Client: What is the starting design, and how does it sit on its target?

The target is small ribosomal subunit protein uS9c from Thalassiosira pseudonana: MNTVFQKDKIGIGKRKRAVARVFLVPGTGTITINKVSGEKYLQYNTNYLNAIKAPLEKLNLTNQFDIVAIVRGGGLTGQTDSIKLGVARLLCKMEHENRLVLKPFGFLSRDARIKERKKYGLRKARKASQYSKR

The binder is a nanobody, numbered sequentially along its chain: QVQLQESGGGLVQPGGSLRLSCAASGSIFGINRMGWYRQAPGKQRELVAAIYGTGATLYADSVKGRFTISRDNAKNTVYLQMNSLKPEDTAVYYCTARRIAADVRYWGQGTQVTVSS

Computed backbone of the complex, before any changes:
């Protein structure tokens, strides 16, 4: 385990009842969740594994960082989403301009009010993205 | 260890177009994005546009709709097509390459773009 220096930079993601603390360590693309391999933790579910890596892949950082996450609460779907949000937020801390790419694709959204408004068949992403006053 | 060579700058009238090129050479593995910053006299260097190796692009608000960044993988070259140029676009344009995992950024020597009557 070679996660010493980057553990001081933390991305926090919350989704439903799940809370994730995410660390990115320069590495080869491995995932560790709660001290076990991410594959085993997420029951070898490729959809969950791919979701966690998606922010890195969007920025062409695949296989350049290992993801280390400590997560609690919620179920596996909520935990996966919380880790994904934590990864995206940490990437923005590391390079502010990454926000310009990640935000339009929804990687930084945690706004539950936008989701509540969708319960009436709201035409979704277009209207939700405009809600913040413009 | 990475060399960036800009070209394509020059003098152009308002409303005109220019195309900047940036050829990368050297140890280019691990670079996750390339792009352009610009610096006008007396001002801070500012982001113009960038392209990630995935093809994802970003632009400063002041250039959206007028500038287009693109990449030729075979030539390791990034282009900035600048249309509808305005006098406020006058600046030295610097190519940049970013290796986030090593926290390193490379800069070219810059190319002058001047938009005036």
């Amino acid at each position: 385990m070679n996660t010493v220096f980057q553990k001081d930079k933390i991305g926090i993601g919350k989704r439903k009842r799940a809370v994730a603390r995410v660390f990115l360590v320069p590495g080869t693309g491995t995932i560790t969740i709660n001290k076990v391999s991410g594959e085993k933790y997420l029951q070898y579910n490729t959809n969950y594994l791919n979701a966690i890596k998606a922010p890195l892949e969007k920025l062409n950082l695949t296989n350049q960082f290992d993801i280390v996450a400590i997560v609690r609460g919620g179920g596996l779907t909520g935990q996966t989403d919380s880790i994904k949000l934590g990864v995206a937020r940490l990437l923005c801390k590391m390079e502010h301009e990454n926000r310009l790419v990640l935000k339009p694709f929804g990687f930084l959204s945690r706004d539950a009010r936008i989701k509540e408004r969708k319960k009436y068949g709201l035409r979704k992403a277009r209207k939700a993205s405009q809600y913040s006053k413009r | 260890q990475v060399q960036l060579q800009e070209s394509g700058g020059g003098l152009v009238q308002p409303g005109g177009s220019l195309r900047l090129s940036c050829a990368a050479s050297g140890s280019i593995f691990g670079i996750n994005r390339m792009g352009w910053y610009r610096q006008a006299p007396g001002k801070q260097r500012e982001l113009v546009a960038a392209i990630y190796g995935t093809g994802a692009t970003l632009y400063a608000d002041s250039v959206k709709g007028r500038f287009t960044i693109s990449r030729d993988n075979a030539k390791n070259t990034v282009y900035l097509q600048m249309n509808s140029l305005k006098p406020e676009d006058t600046a030295v344009y610097y190519c940049t390459a970013r290796r986030i995992a090593a926290d390193v950024r490379y800069w070219g020597q810059g190319t002058q773009v001047t938009v005036s009557s």

Consultant: It covers two helical stretches and neighbouring residues. Binder Arg33, Arg98 and Arg105 form salt bridges with target Glu95, while Arg33 and the framework's Tyr37 and Leu47 meet target Glu97. Asn32 in CDR1 lies against target Asn60 and Leu61. CDR2 reaches target Leu59, Leu100 and Val101, and CDR3 covers target Leu61 and Phe65. All structures and outcomes here are model predictions, untested by experiment.

Client: How does the binder's Ala101 to Glu variant fare against the starting design, our parent?

Consultant: It is predicted to fare far worse. Ala101 in CDR3 rests on target Phe65, and with Glu no reliable pose emerges. A larger, charged group probably suits that nonpolar contact poorly.

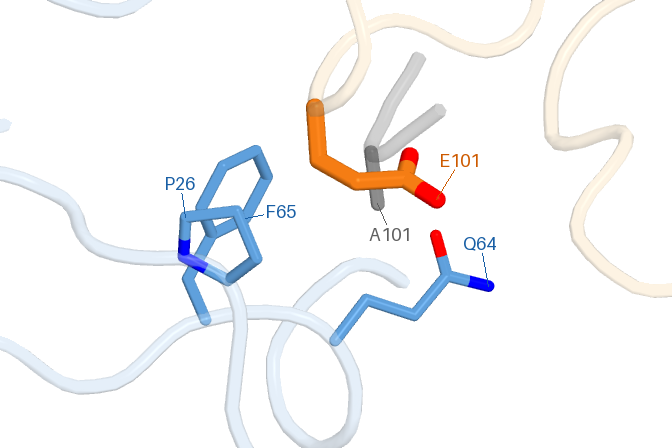
Ala101 to Glu near target Pro26, Gln64 and Phe65, with the old side chain gray, the new one orange and target residues blue. Dashes in these pictures mark polar contacts in a single prediction; only those that persist from model to model count as bonds in the text.

Client: Might Ile31 to Thr with Tyr52 to Leu bind more poorly?

Consultant: Yes, poorer binding is expected. Position 31 loses its faint contact with target Asn60. In CDR2, Leu52 keeps target Val101 but gives up tyrosine's contact with Leu59 and hydrogen bond to Asn98. Binder Asn32 also loses its packing. The two replacements' effects cannot be separated.

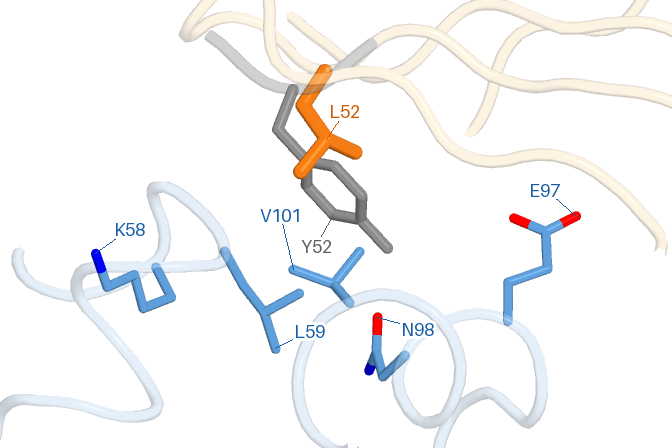
Tyr52 to Leu near target Leu59, Asn98 and Val101.

Client: What do you predict for Gly53 to His with Ala101 to Val?

Consultant: Complex formation is predicted to be strongly disfavoured, with no dependable pose. Gly53 in CDR2 grazes target Asn60, and Ala101 meets target Phe65. Both replacements add bulk, so either could crowd the interface.

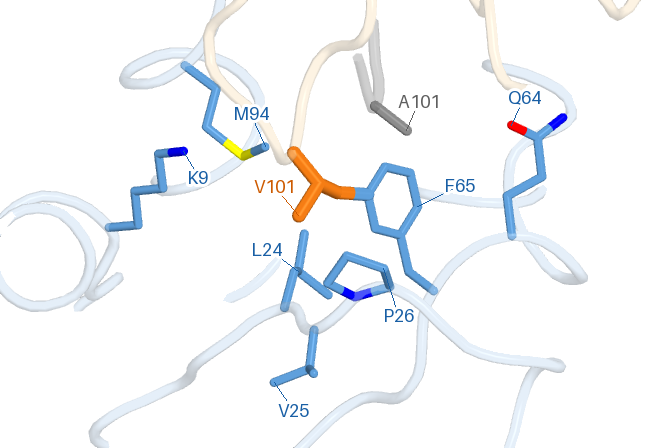
Ala101 to Val near target Pro26, Gln64 and Phe65.

Client: Hypothetically, would Tyr52 to His make the binder worse or better?

Consultant: Far worse, by prediction, and the pose becomes uncertain. The shorter, more polar histidine probably cannot both cover target Leu59 and Val101 and reach Asn98 as tyrosine does.

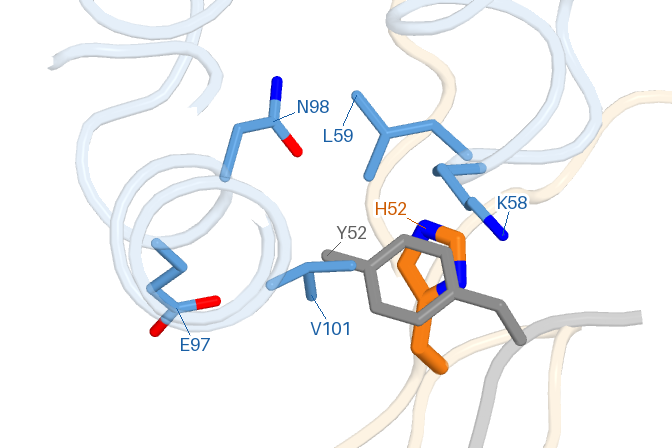
Tyr52 to His near target Leu59, Asn98 and Val101.

Client: Would dropping Ile31 to Lys from the panel mean missing a better binder?

Consultant: No, predicted binding is about the same, so the parent stays. This CDR1 position swaps a glancing contact with target Asn60 for one with Gln64. It seems peripheral enough to tolerate a charge, although nearby packing shifts.

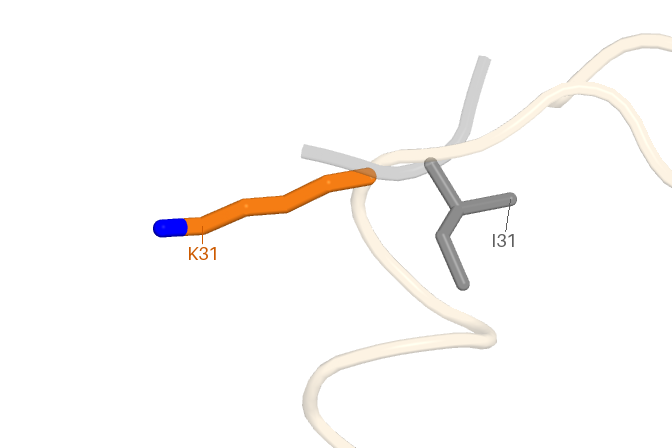
Ile31 to Lys, with no target residue close enough to be drawn.

Client: How does Ile28 to Thr with Leu58 to Ile compare with the parent?

Consultant: It is predicted to fare better and becomes the parent. Position 28 in CDR1 has no lasting target contact either way. In CDR2, Ile58 keeps target Leu100 but releases target Val101, which binder Ala56 now meets. Binder Ile100 also gains target Met94. The pair alone cannot show which replacement helps.

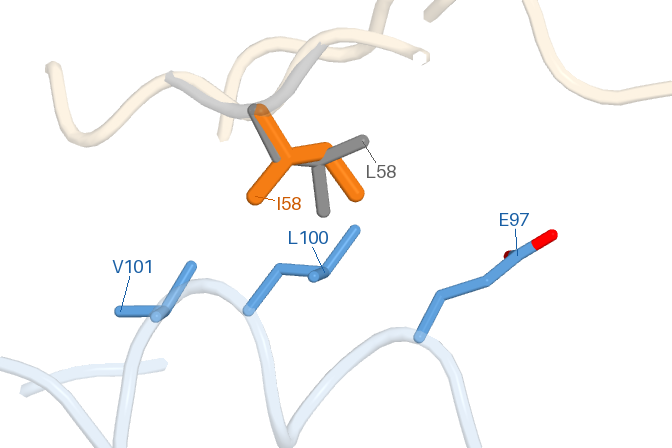
Leu58 to Ile near target Glu97, Leu100 and Val101, with the old binder laid onto the new pose.

Client: Might turning Ile58 back to Leu weaken binding?

Consultant: Yes, weaker binding is expected, so Ile58 stays. Leucine touches target Glu97 and Val101 as well as Leu100, yet the extra contacts bring no benefit. With Thr28 unchanged, this isolates an advantage for isoleucine, perhaps because its branching nearer the backbone fits better.

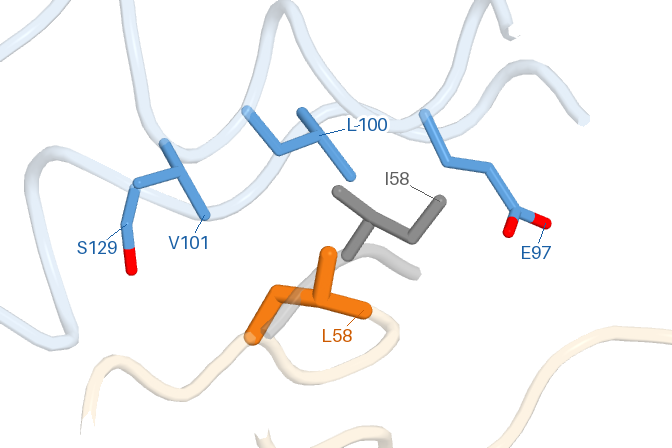
Ile58 to Leu near target Glu97, Leu100 and Val101.

Client: What is the outlook for the complex with Asn32 to Gly?

Consultant: It is predicted to be strongly disfavoured, with no trustworthy pose. Glycine removes the side chain lying against target Asn60 and Leu61, and may also loosen CDR1.

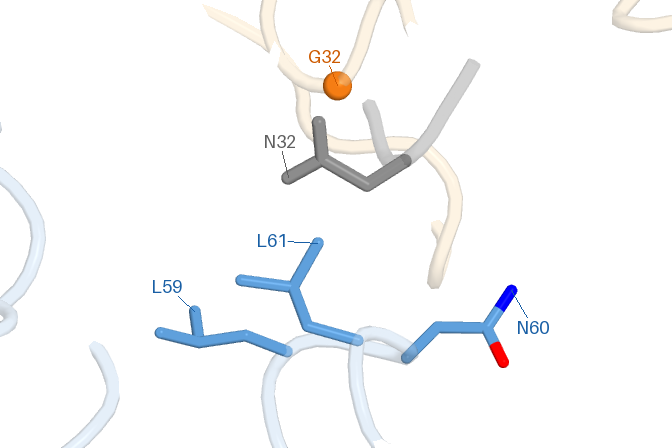
Asn32 to Gly near target Leu59, Asn60 and Leu61.

Client: Would Asn32 to Leu be worse or better?

Consultant: Far worse in the model, again without a settled pose. Leucine is similar in size to asparagine, so filling the space beside target Asn60 and Leu61 seems insufficient. The polar amide probably matters.

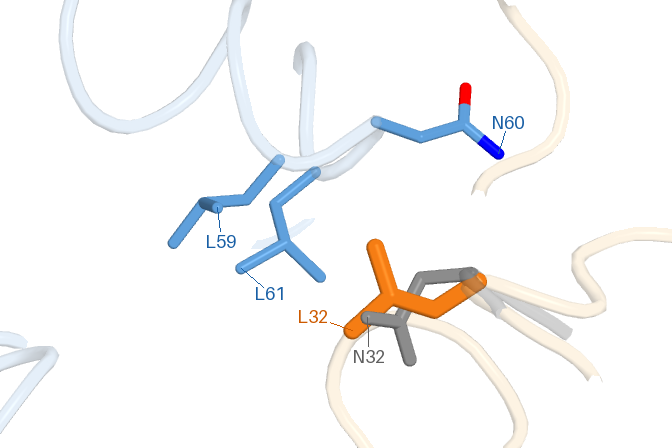
Asn32 to Leu near target Leu59, Asn60 and Leu61, with the variant laid onto the earlier design's pose.

Client: I'm tempted to drop Arg99 to Asn. Would I miss a better binder?

Consultant: No, binding should be similar, and the parent stands. Arg99 in CDR3 has no consistent target contact, and Asn only brushes target Gln64. Despite small shifts elsewhere, this charge appears dispensable.

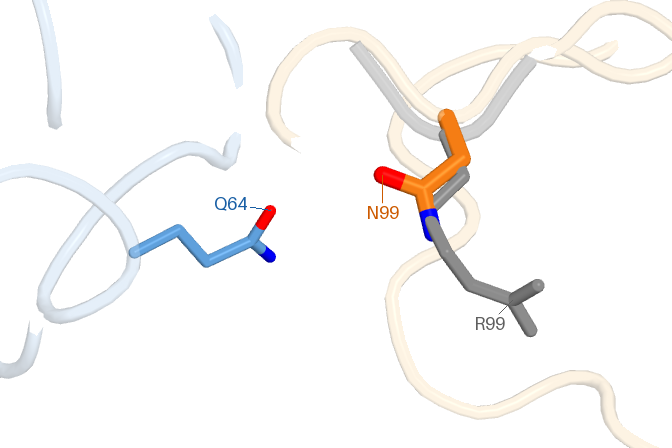
Arg99 to Asn near target Gln64.

Client: How does the Arg98 to Lys variant fare?

Consultant: Worse, the model predicts. Both CDR3 side chains form a salt bridge with target Glu95. Binder Ile100 loses target Met94, while binder Asn32 gains hydrogen bonds, so the contacts give no clear explanation. Arginine's broad, flat charged group may hold the glutamate better.

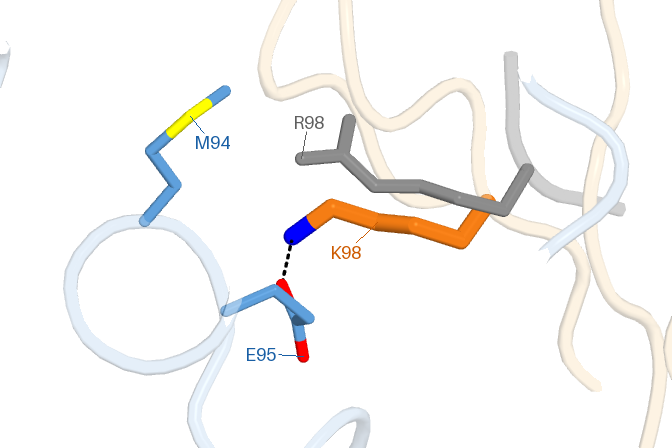
Arg98 to Lys near target Met94 and Glu95.

Client: Might Tyr52 to Trp bind more poorly?

Consultant: Yes, that is the prediction. Tryptophan keeps target Leu59 and Val101 and adds Glu97, but loses the hydrogen bond to Asn98, while binder Leu47 leaves target Glu97. Like the Leu and His variants, it suggests that tyrosine's combination of ring and hydroxyl suits this site.

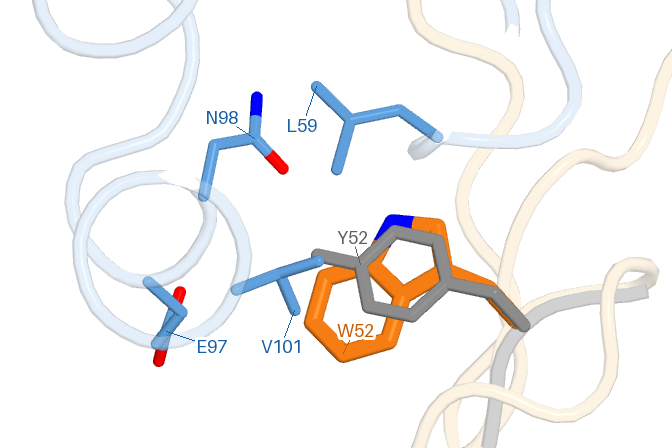
Tyr52 to Trp near target Leu59, Glu97, Asn98 and Val101.

Client: What does Ile100 to Phe do to complex formation?

Consultant: It is predicted to favour it, and this variant becomes the parent. The CDR3 residue keeps target Leu61 and Phe65 and trades Met94 for Glu95. An aromatic ring plausibly fills this largely nonpolar patch better. Binder Asn32 also gains hydrogen bonds to target Gln64 and the Asn60 backbone, though these appeared with Lys98 too and cannot alone explain the gain.

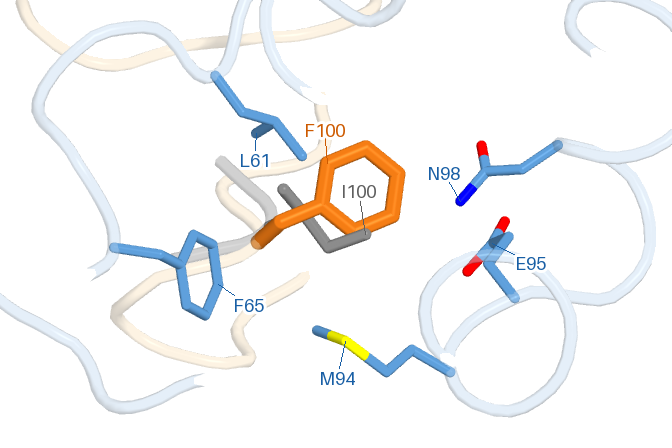
Ile100 to Phe near target Leu61, Phe65, Met94 and Glu95.

Client: Would Ile58 to Thr make things worse or better?

Consultant: Far worse by prediction, with no convincing pose. Threonine keeps the branching but is smaller and polar, probably a poor partner for target Leu100.

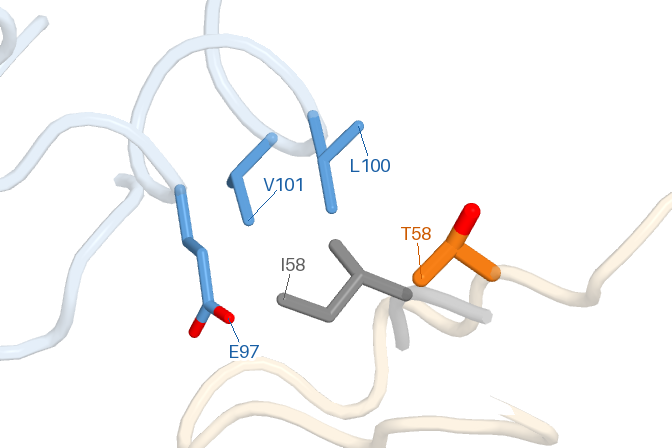
Ile58 to Thr near target Glu97, Leu100 and Val101.

Client: If I drop Ile58 to Leu with Ala101 to Val, do I miss a better binder?

Consultant: No, predicted binding declines sharply. Leu58 adds target Val101 to its Leu100 contact, while binder Ala56 loses target Val101. The new valine spreads from target Phe65 to Pro26 and Gln64. Leucine was already unfavourable alone, and valine may add crowding, but its share is not isolated.

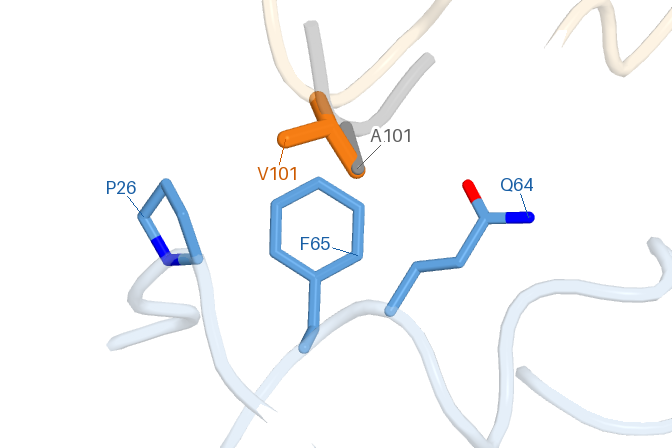
Ala101 to Val near target Pro26, Gln64 and Phe65.

Client: How does Ala56 to Ile fare against the parent?

Consultant: It is predicted to fare better and is carried forward. Alanine in CDR2 touches only target Val101, whereas isoleucine also reaches target Lys58 and Phe105. It probably fills spare room between the helices with nonpolar surface.

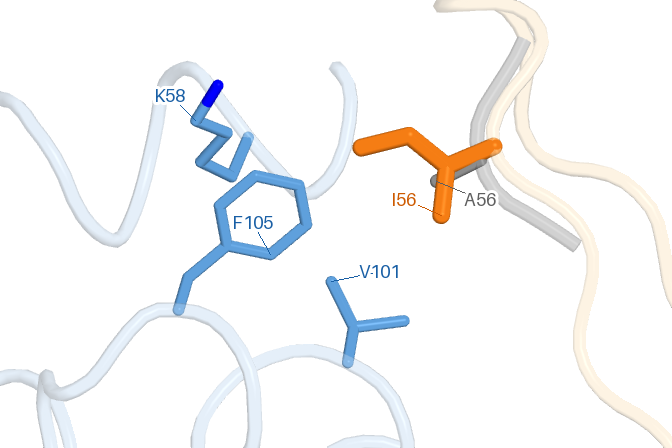
Ala56 to Ile near target Lys58, Val101 and Phe105.

Client: Which design is best overall?

Consultant: That one, predicted to be far better than the start and confidently posed. It carries Ile28 to Thr, Ala56 to Ile, Leu58 to Ile and Ile100 to Phe.

Its sequence is: QVQLQESGGGLVQPGGSLRLSCAASGSTFGINRMGWYRQAPGKQRELVAAIYGTGITIYADSVKGRFTISRDNAKNTVYLQMNSLKPEDTAVYYCTARRFAADVRYWGQGTQVTVSS

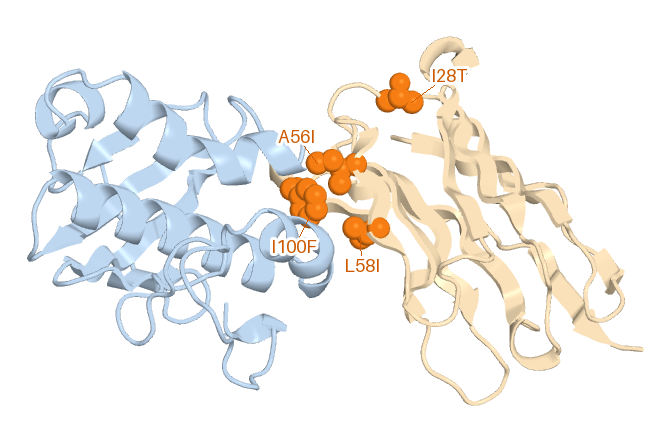
The final complex, with the target pale blue, the binder pale orange and side chains that differ from the start as orange spheres.

Client: So what does this target want from a binder?

Consultant: The predictions favour well-fitted nonpolar side chains: binder Ile56 against target Val101 and Phe105, Ile58 against target Leu100, and Phe100 against target Leu61 and Phe65. They favour binder Tyr52 for packing while bonding to target Asn98, and Asn32 beside target Asn60 and Gln64. Binder Arg33, Arg98 and Arg105 surround target Glu95, though only Arg98 was varied, with lysine a poorer substitute.

Binder positions 31 and 99 look tolerant, and Thr28 has no demonstrated benefit of its own. The predictions argue against replacing Tyr52 or Asn32, against Leu or Thr at binder position 58, and against Glu, and possibly other added bulk, in place of Ala101.